# Tuning a minibinder against the phosphatase DSP1

The target is DSP1, an inositol diphosphatase from the grass family, Poaceae.

Target sequence: MRQEATCSLVLTQDAQHRKNQPPLAEEDDDRDHTDDAMPPPCSILLRQEEGEATAAAAGEGLLVPPLNFAMVDHGVYRSGFPDISNLPFVESLRLRSVLCLCPEPYPEANQEFLRAHGIRLFQFGIDGSKEPFVNIPEDRIREALKVVLDVANHPVLIHCKRGKHRTGCVVGCLRKLQRWCLTSIFDEYQRFAAAKARVSDLRFMELFDISSLKHLPASFSC

Starting minibinder, 63 residues: MIDKVKKYFKDKEVLKYILENREAFEKYLEKLLEDADGNPEDLERQVQIYEDNFQLIKKIQGR

In silico complex, binder last:
Amino acid sequence: MRQEATCSLVLTQDAQHRKNQPPLAEEDDDRDHTDDAMPPPCSILLRQEEGEATAAAAGEGLLVPPLNFAMVDHGVYRSGFPDISNLPFVESLRLRSVLCLCPEPYPEANQEFLRAHGIRLFQFGIDGSKEPFVNIPEDRIREALKVVLDVANHPVLIHCKRGKHRTGCVVGCLRKLQRWCLTSIFDEYQRFAAAKARVSDLRFMELFDISSLKHLPASFSC
Amino acid sequence: MIDKVKKYFKDKEVLKYILENREAFEKYLEKLLEDADGNPEDLERQVQIYEDNFQLIKKIQGR
Repeated sequence: MRQEATCSLVLTQDAQHRKNQPPLAEEDDDRDHTDDAMPPPCSILLRQEEGEATAAAAGEGLLVPPLNFAMVDHGVYRSGFPDISNLPFVESLRLRSVLCLCPEPYPEANQEFLRAHGIRLFQFGIDGSKEPFVNIPEDRIREALKVVLDVANHPVLIHCKRGKHRTGCVVGCLRKLQRWCLTSIFDEYQRFAAAKARVSDLRFMELFDISSLKHLPASFSC
Repeated sequence: MIDKVKKYFKDKEVLKYILENREAFEKYLEKLLEDADGNPEDLERQVQIYEDNFQLIKKIQGR
């Protein structure tokens, strides 16, 4: 019972609900959790604001994100494959790394961009096989997750071709490590895959074994 | 073809931003239309993803 629905409610409703608690035990800070108010300043945010407020101005013009771009978590983004028109937007994300899930050689223009900005490329290619012959290599997903779980790689952009299936499997397995209910994991996957959603991806995420990764921290709060 | 997707935007701030940057967004919208492959449900969801991330996108644009 404490699975999908309850987990989701706790994650979102608890943040608002906590201010009514009789247990003054959490008053070790009276804290509203760092999201909201003013956490003990993770002063890092303040320093970053000061230093980087005008990065986009150097490349004047509209910044266009890659298809299906979204934030997954603090320091973790997802998208489809960035093309040359997206690179100014990608530059402004201040990435430390890119995790590419496509097996094809990374395009030379994109490689040069990553080198010029000191961005590390991790490429764990997963075949884009079509149903019914989809075979998602669990070990490759596990390797990709180790990259995402290591905050030294953040900010990280996870991408595949369209940002739906392979990216969705990695993100969904991350959510499993974060103890999300399967219903919430599937809802997030389906938001991106939509009419292209694949039953084999959902089954993969449901069956993915997290036991070898449970020792790694999966919380990326500042 | 902004006019073809205009109805899917629910946030007036987002729609205003897009209309002010029409030429750049037409190229982006061409990619959305191609990815949706004639499926209106997919197109609407891609617009929702953009709107859900708009504040981040605007923050990056305004840097």

The site is built largely from loops. It offers a hydrophobic stretch at Leu62, Val64 and Leu67, the aromatic rings of Phe69, Tyr77 and Phe89, and a basic patch at Arg162, Lys164 and Lys196. The binder meets it with helices 2 and 3.

Nothing here is measured: every structure and every effect on binding is a prediction. Each mutant is compared with the reference, meaning the best design so far.

## L56N

Q: Binder Leu56, in helix 3, rests against target Phe69, Met71 and Tyr77. Does L56N make the binder stick better?

A: No, predicted binding stays roughly where it was, and the starting design remains the reference. Asn56 keeps only the Met71 contact. As the binder shifts, its Ile60 picks up target Tyr77 and its Tyr28 reaches target Leu67, which may offset the loss.

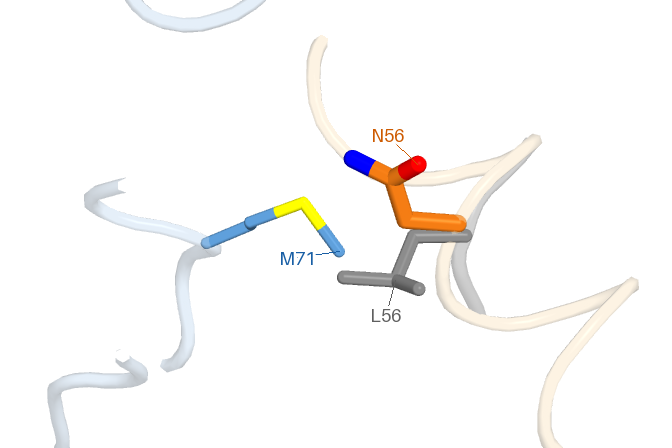
L56N beside target Met71, with the old side chain overlaid in gray, the new one in orange and the target in blue. Here and below, any dashes link polar atoms that lie close in one sampled model; the description keeps to bonds found in a majority of the models.

## N53R

Q: Binder Asn53, in helix 3, touches target Ala70 and hydrogen-bonds to the backbone of Phe69 and Met71. Is N53R anything to worry about?

A: Yes, binding is predicted to worsen sharply, so Asn53 stays. The mutant cannot be placed reliably on the target. Arginine is probably too long for a spot where a compact amide meets the target's backbone.

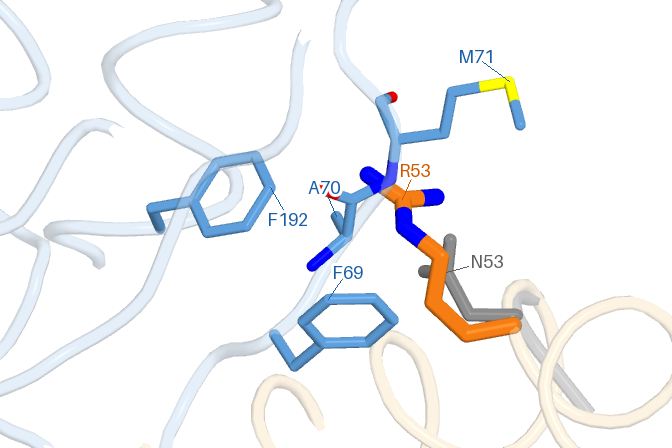
N53R overlaid on the reference pose, with target Phe69, Ala70, Met71 and Phe192.

## R63F

Q: The binder's terminal Arg63 hydrogen-bonds to the backbone of target Ser92 and lies near target Arg94, another positive charge. Would swapping the reference for R63F improve our design?

A: No, it is predicted to be a lateral change and is not kept. Phe63 finds no lasting partner. Relief from charge repulsion may be balanced by the lost hydrogen bond, or the chain end may simply matter little.

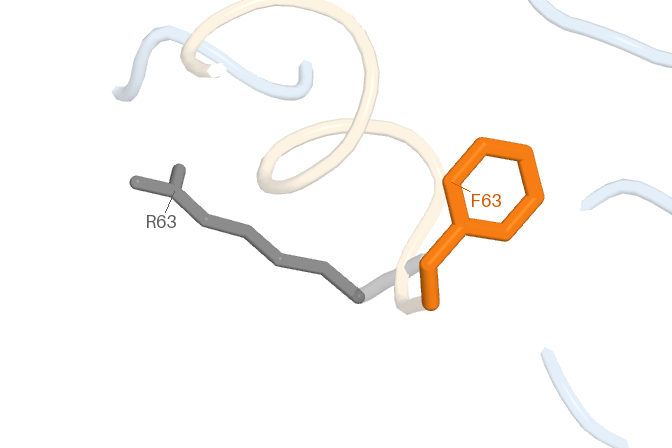
R63F in overlay, with no target residue close enough to draw.

## R45I

Q: Binder Arg45, in helix 3, lies against target Arg191 and Ala194. Will R45I let the binder engage more strongly?

A: No, it is expected to bind about as strongly, and the reference stands. Ile45 keeps Ala194 and loses Arg191, suggesting that neither the charge nor the reach of arginine is essential here.

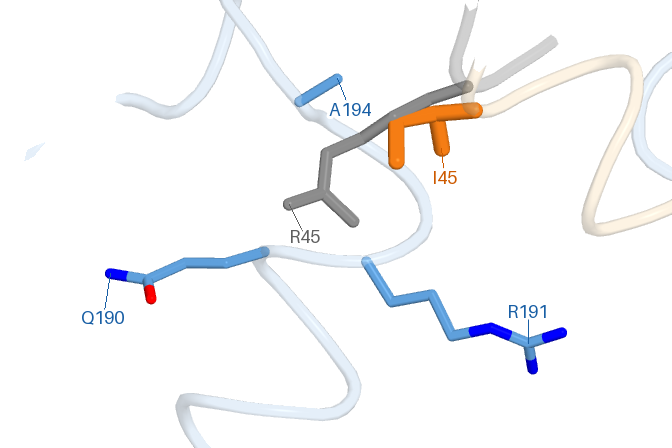
R45I with target Gln190, Arg191 and Ala194.

## A24G

Q: Binder Ala24, in helix 2, touches target Leu62. Is A24G worse at binding than the reference?

A: No, it is predicted to be better, and it becomes the new reference. Gly24 only grazes target Leu62 and Val64, and in the shifted pose binder Arg63 no longer sits close to target Arg94. Glycine usually costs helix stability, but losing the methyl group may let the binder settle more comfortably against this loop.

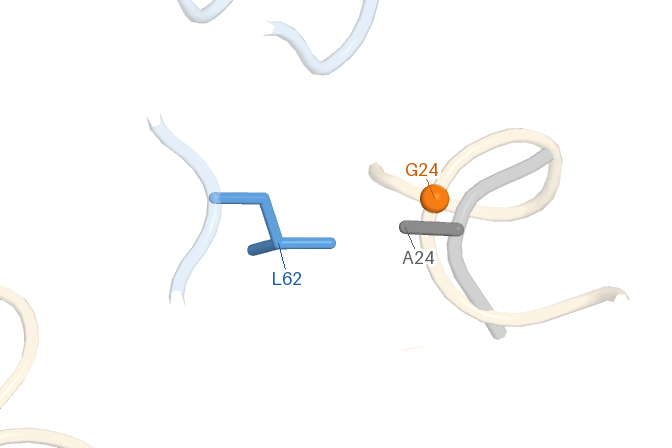
A24G in overlay beside target Leu62.

## D35A

Q: Binder Asp35, in helix 2, touches target Leu67 and forms salt bridges with target Arg162 and Lys164. Should we expect D35A to leave binding intact, or change it?

A: The prediction leaves it intact, and Asp35 is retained. Ala35 still touches Leu67 and has a backbone hydrogen bond with Arg162. The lost salt bridges may be worth little overall, since charges must shed water to pair up.

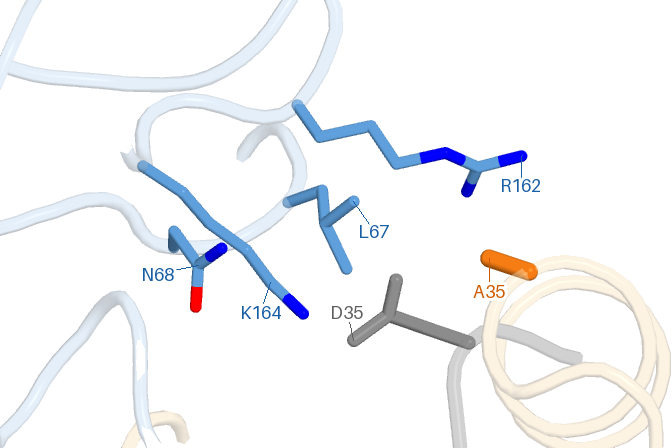
D35A with target Leu67, Asn68, Arg162 and Lys164.

## L56R

Q: In the A24G reference, binder Leu56 leans on target Phe69 and Tyr77. Does L56R give the binder a better grip?

A: No, it makes predicted binding far worse and is dropped. Arg56 leaves both rings and contacts target Met71. A long, charged side chain probably fits poorly on this hydrophobic surface.

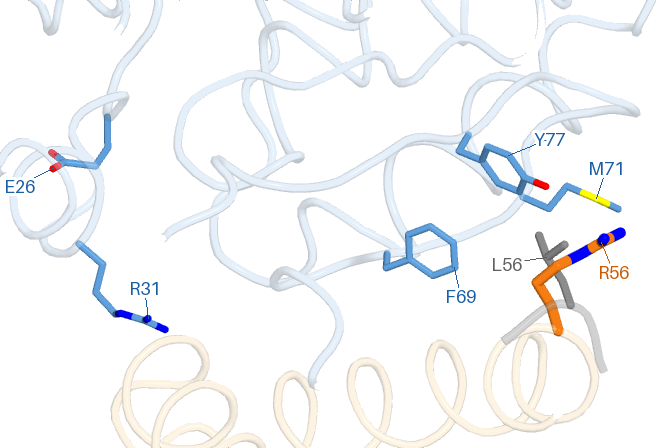
L56R with target residues including Phe69, Met71 and Tyr77.

## N21I

Q: Binder Asn21, in helix 2, sits against target Leu62. Should N21I concern us?

A: Yes, binding is predicted to weaken, so Asn21 stays. Ile21 still touches Leu62, though the pose moves. Pairing two hydrophobic side chains sounds attractive, and the contacts do not explain the decline.

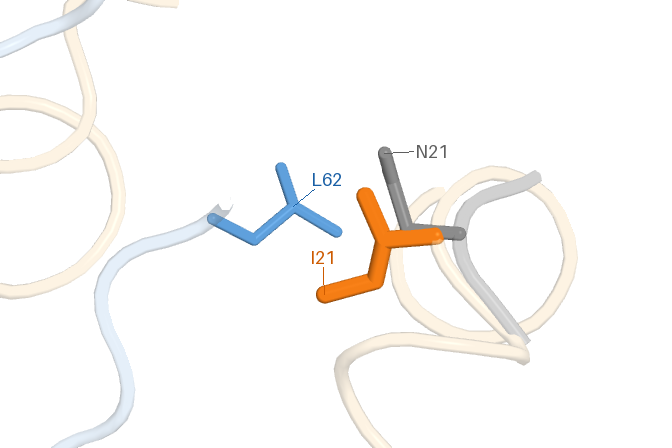
N21I in overlay beside target Leu62.

## L19K

Q: Binder Leu19, in helix 2, makes no consistent contact with the target. Would moving to L19K be an improvement?

A: No, it is a predicted setback and is discarded. Lys19 also stays off the target, but the binder shifts so that its Arg63 regains target Ser92 and again approaches the like charge of target Arg94. The effect looks indirect, perhaps through the packing of the binder's own helices.

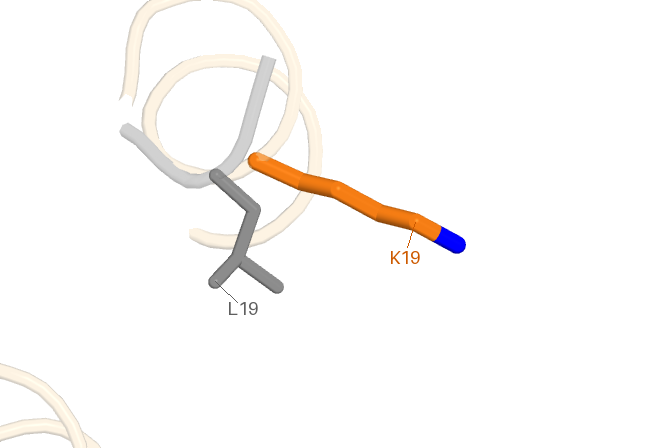
L19K in overlay, with no target residue near enough to show.

## N53H

Q: Binder Asn53 now touches target Ala70 and hydrogen-bonds to the backbone of target Met71. Will N53H let the binder hold on more strongly?

A: No, it is modelled as binding less strongly, and the reference stands. His53 keeps the Ala70 contact but loses the hydrogen bond. Together with N53R, this suggests that polarity is not enough and that asparagine's size and geometry matter.

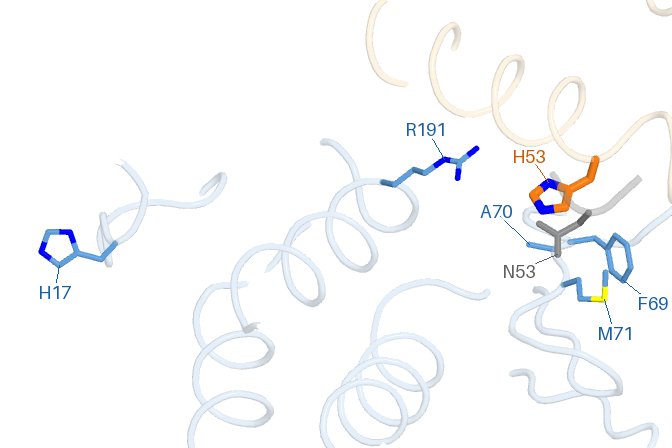
N53H with target residues including Phe69, Ala70 and Met71.

## K31P

Q: Binder Lys31, in helix 2, forms a salt bridge with target Asp83. Is K31P a poorer binder than the reference?

A: Yes, it is predicted to be worse, so Lys31 remains. Pro31 loses the salt bridge and only brushes target Leu67. Proline also lacks the backbone NH that a helix uses for hydrogen bonding, so distortion may share the blame.

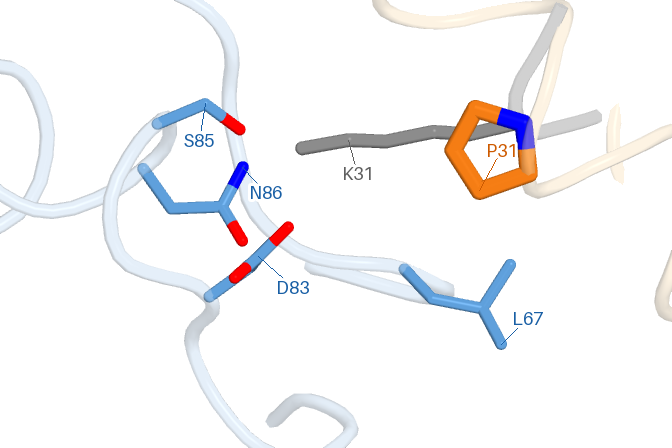
K31P with target Leu67, Asp83, Ser85 and Asn86.

## L56Q

Q: Binder Leu56 contacts the rings of target Phe69 and Tyr77. Does L56Q preserve binding, or change it?

A: It changes predicted binding for the worse and is not kept. Gln56 trades both rings for target Met71, and the lost hydrophobic packing is a plausible cost. L56N gives up the same rings without a clear penalty, but in the starting design, where other contacts may compensate.

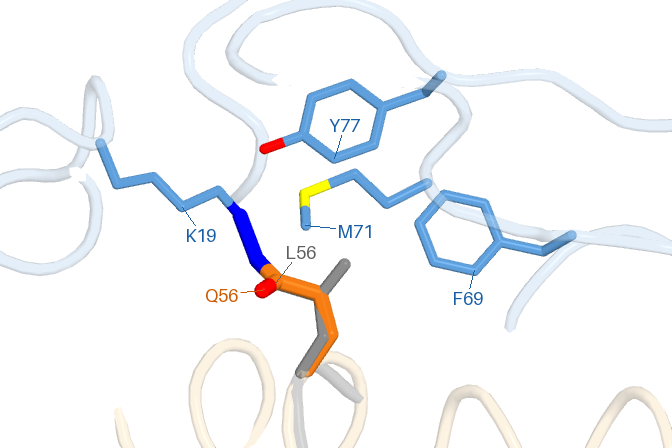
L56Q in overlay with target Lys19, Phe69, Met71 and Tyr77.

## N21P

Q: Binder Asn21 has target Leu62 as its partner. Does N21P help the binder stick?

A: No, computed binding is far worse, and the mutant is set aside. Pro21 has no stable contact with the target. It may disturb helix 2 just where that helix meets the target's loop.

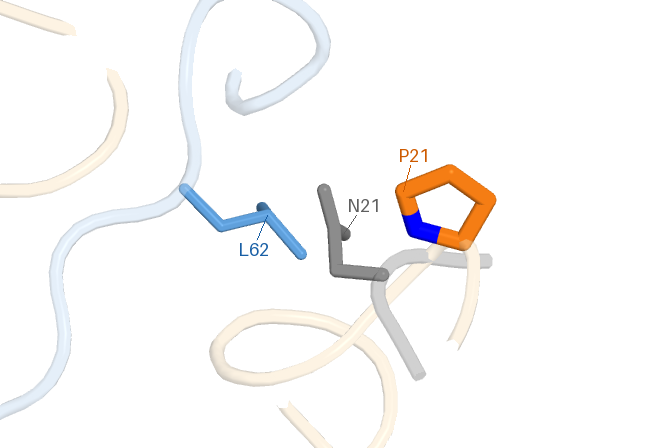
N21P in overlay beside target Leu62.

## N21S

Q: N21S shortens the same binder side chain next to target Leu62 while keeping it polar. Is there cause for concern?

A: Yes, binding is predicted to worsen greatly, so Asn21 stays again. Ser21 still touches Leu62, but the pose shifts and binder Asp52 loses a salt bridge with target Arg191. With isoleucine, proline and serine all faring worse, asparagine may help set the binder's local shape or orientation.

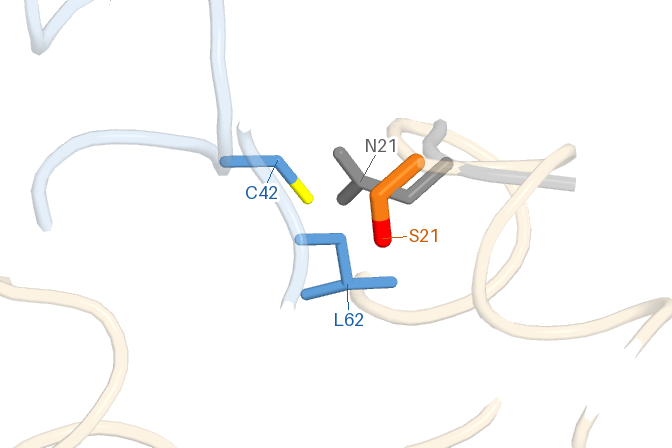
N21S in overlay with target Cys42 and Leu62.

## I60P

Q: Binder Ile60, near the end of helix 3, nestles against target Phe89, Ser92 and Leu93. Would I60P improve on the reference?

A: No, the prediction is a sideways move, and it is not adopted. Pro60 loses those contacts, while binder Lys27 replaces Tyr28 on target Val64 and binder Phe54 reaches target Leu62. This rearrangement may compensate, and proline may do limited harm so near the chain end.

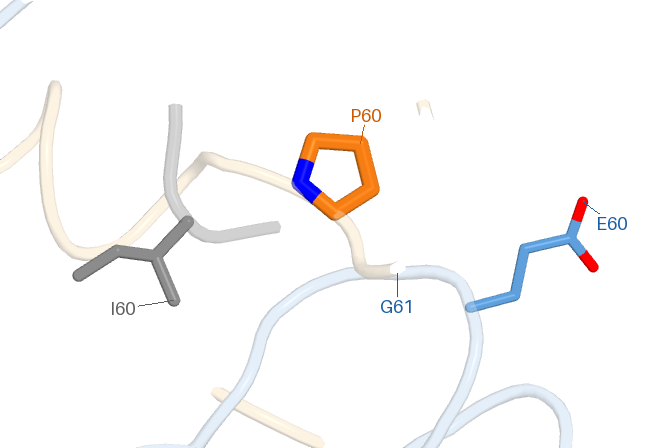
I60P in overlay with target Glu60 and Gly61.

## I60Q

Q: I60Q places an amide where binder Ile60 meets target Phe89, Ser92 and Leu93. Will the binder engage more strongly?

A: Yes, it is predicted to bind more strongly, and I60Q joins A24G in the reference. Gln60 gives up Leu93 but still touches Phe89 and Ser92, and it adds a hydrogen bond to Ser92. Glutamine probably suits this partly polar surface because its methylene groups can pack while its amide bonds.

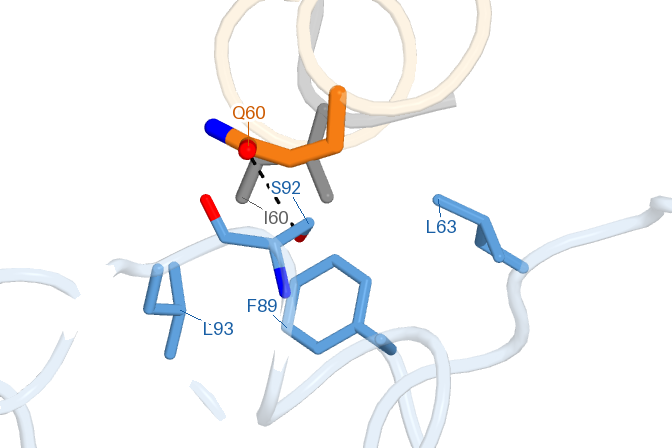
I60Q in overlay with target Leu63, Phe89, Ser92 and Leu93.

## Y28F

Q: Binder Tyr28, in helix 2, now contacts target Pro23, Leu24, Val64 and Leu67. Does Y28F bind worse than the reference?

A: No, they are predicted to be comparable, and Tyr28 is retained. Phe28 keeps Val64 and Leu67 but loses Pro23 and Leu24, suggesting that the hydroxyl and those extra contacts add little.

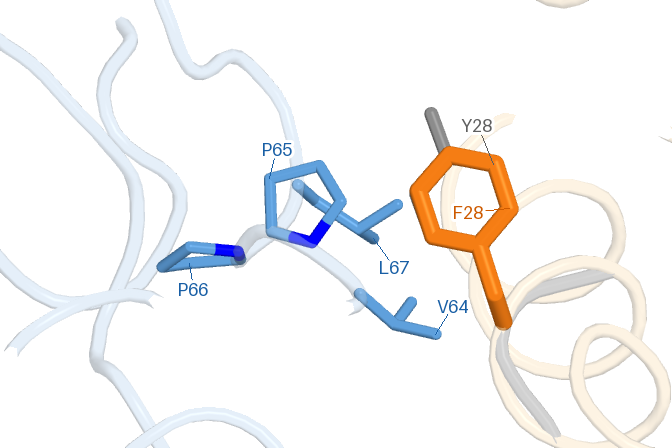
Y28F with target Val64, Pro65, Pro66 and Leu67.

## A24G+I60Q

The best design is A24G+I60Q. It is predicted to bind far better than the starting design, and its interface is modelled with confidence.

Final sequence: MIDKVKKYFKDKEVLKYILENREGFEKYLEKLLEDADGNPEDLERQVQIYEDNFQLIKKQQGR

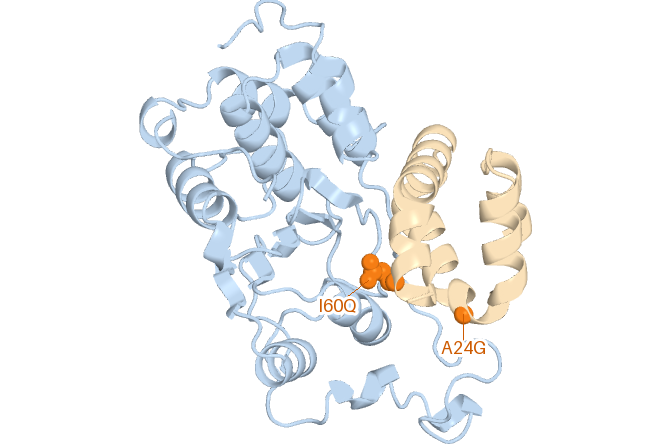
The whole complex, with the target in pale blue, the binder in pale orange and the A24G+I60Q substitutions as orange spheres.

## What DSP1 wants from a binder

On binder helix 3, the predictions favor a compact amide at position 53 to meet the backbone of target Met71, and leucine at 56 against target Phe69 and Tyr77. At 60 they favor glutamine, which both packs and hydrogen-bonds at target Ser92. Binder Ile49, Tyr50, Ile57 and Gln61 also line the interface, though no substitution tests them.

On binder helix 2, they favor asparagine at 21 and glycine at 24, both near target Leu62. Either tyrosine or phenylalanine serves at 28. Binder Asp35, Arg45 and Arg63 each tolerate the uncharged replacement tried.

The predictions argue against bulkier side chains at binder position 53, long polar or charged ones at 56, and proline within helix 2. They also disfavor isoleucine or serine at 21, although both keep the local contact, and lysine at 19, although that position does not steadily touch the target.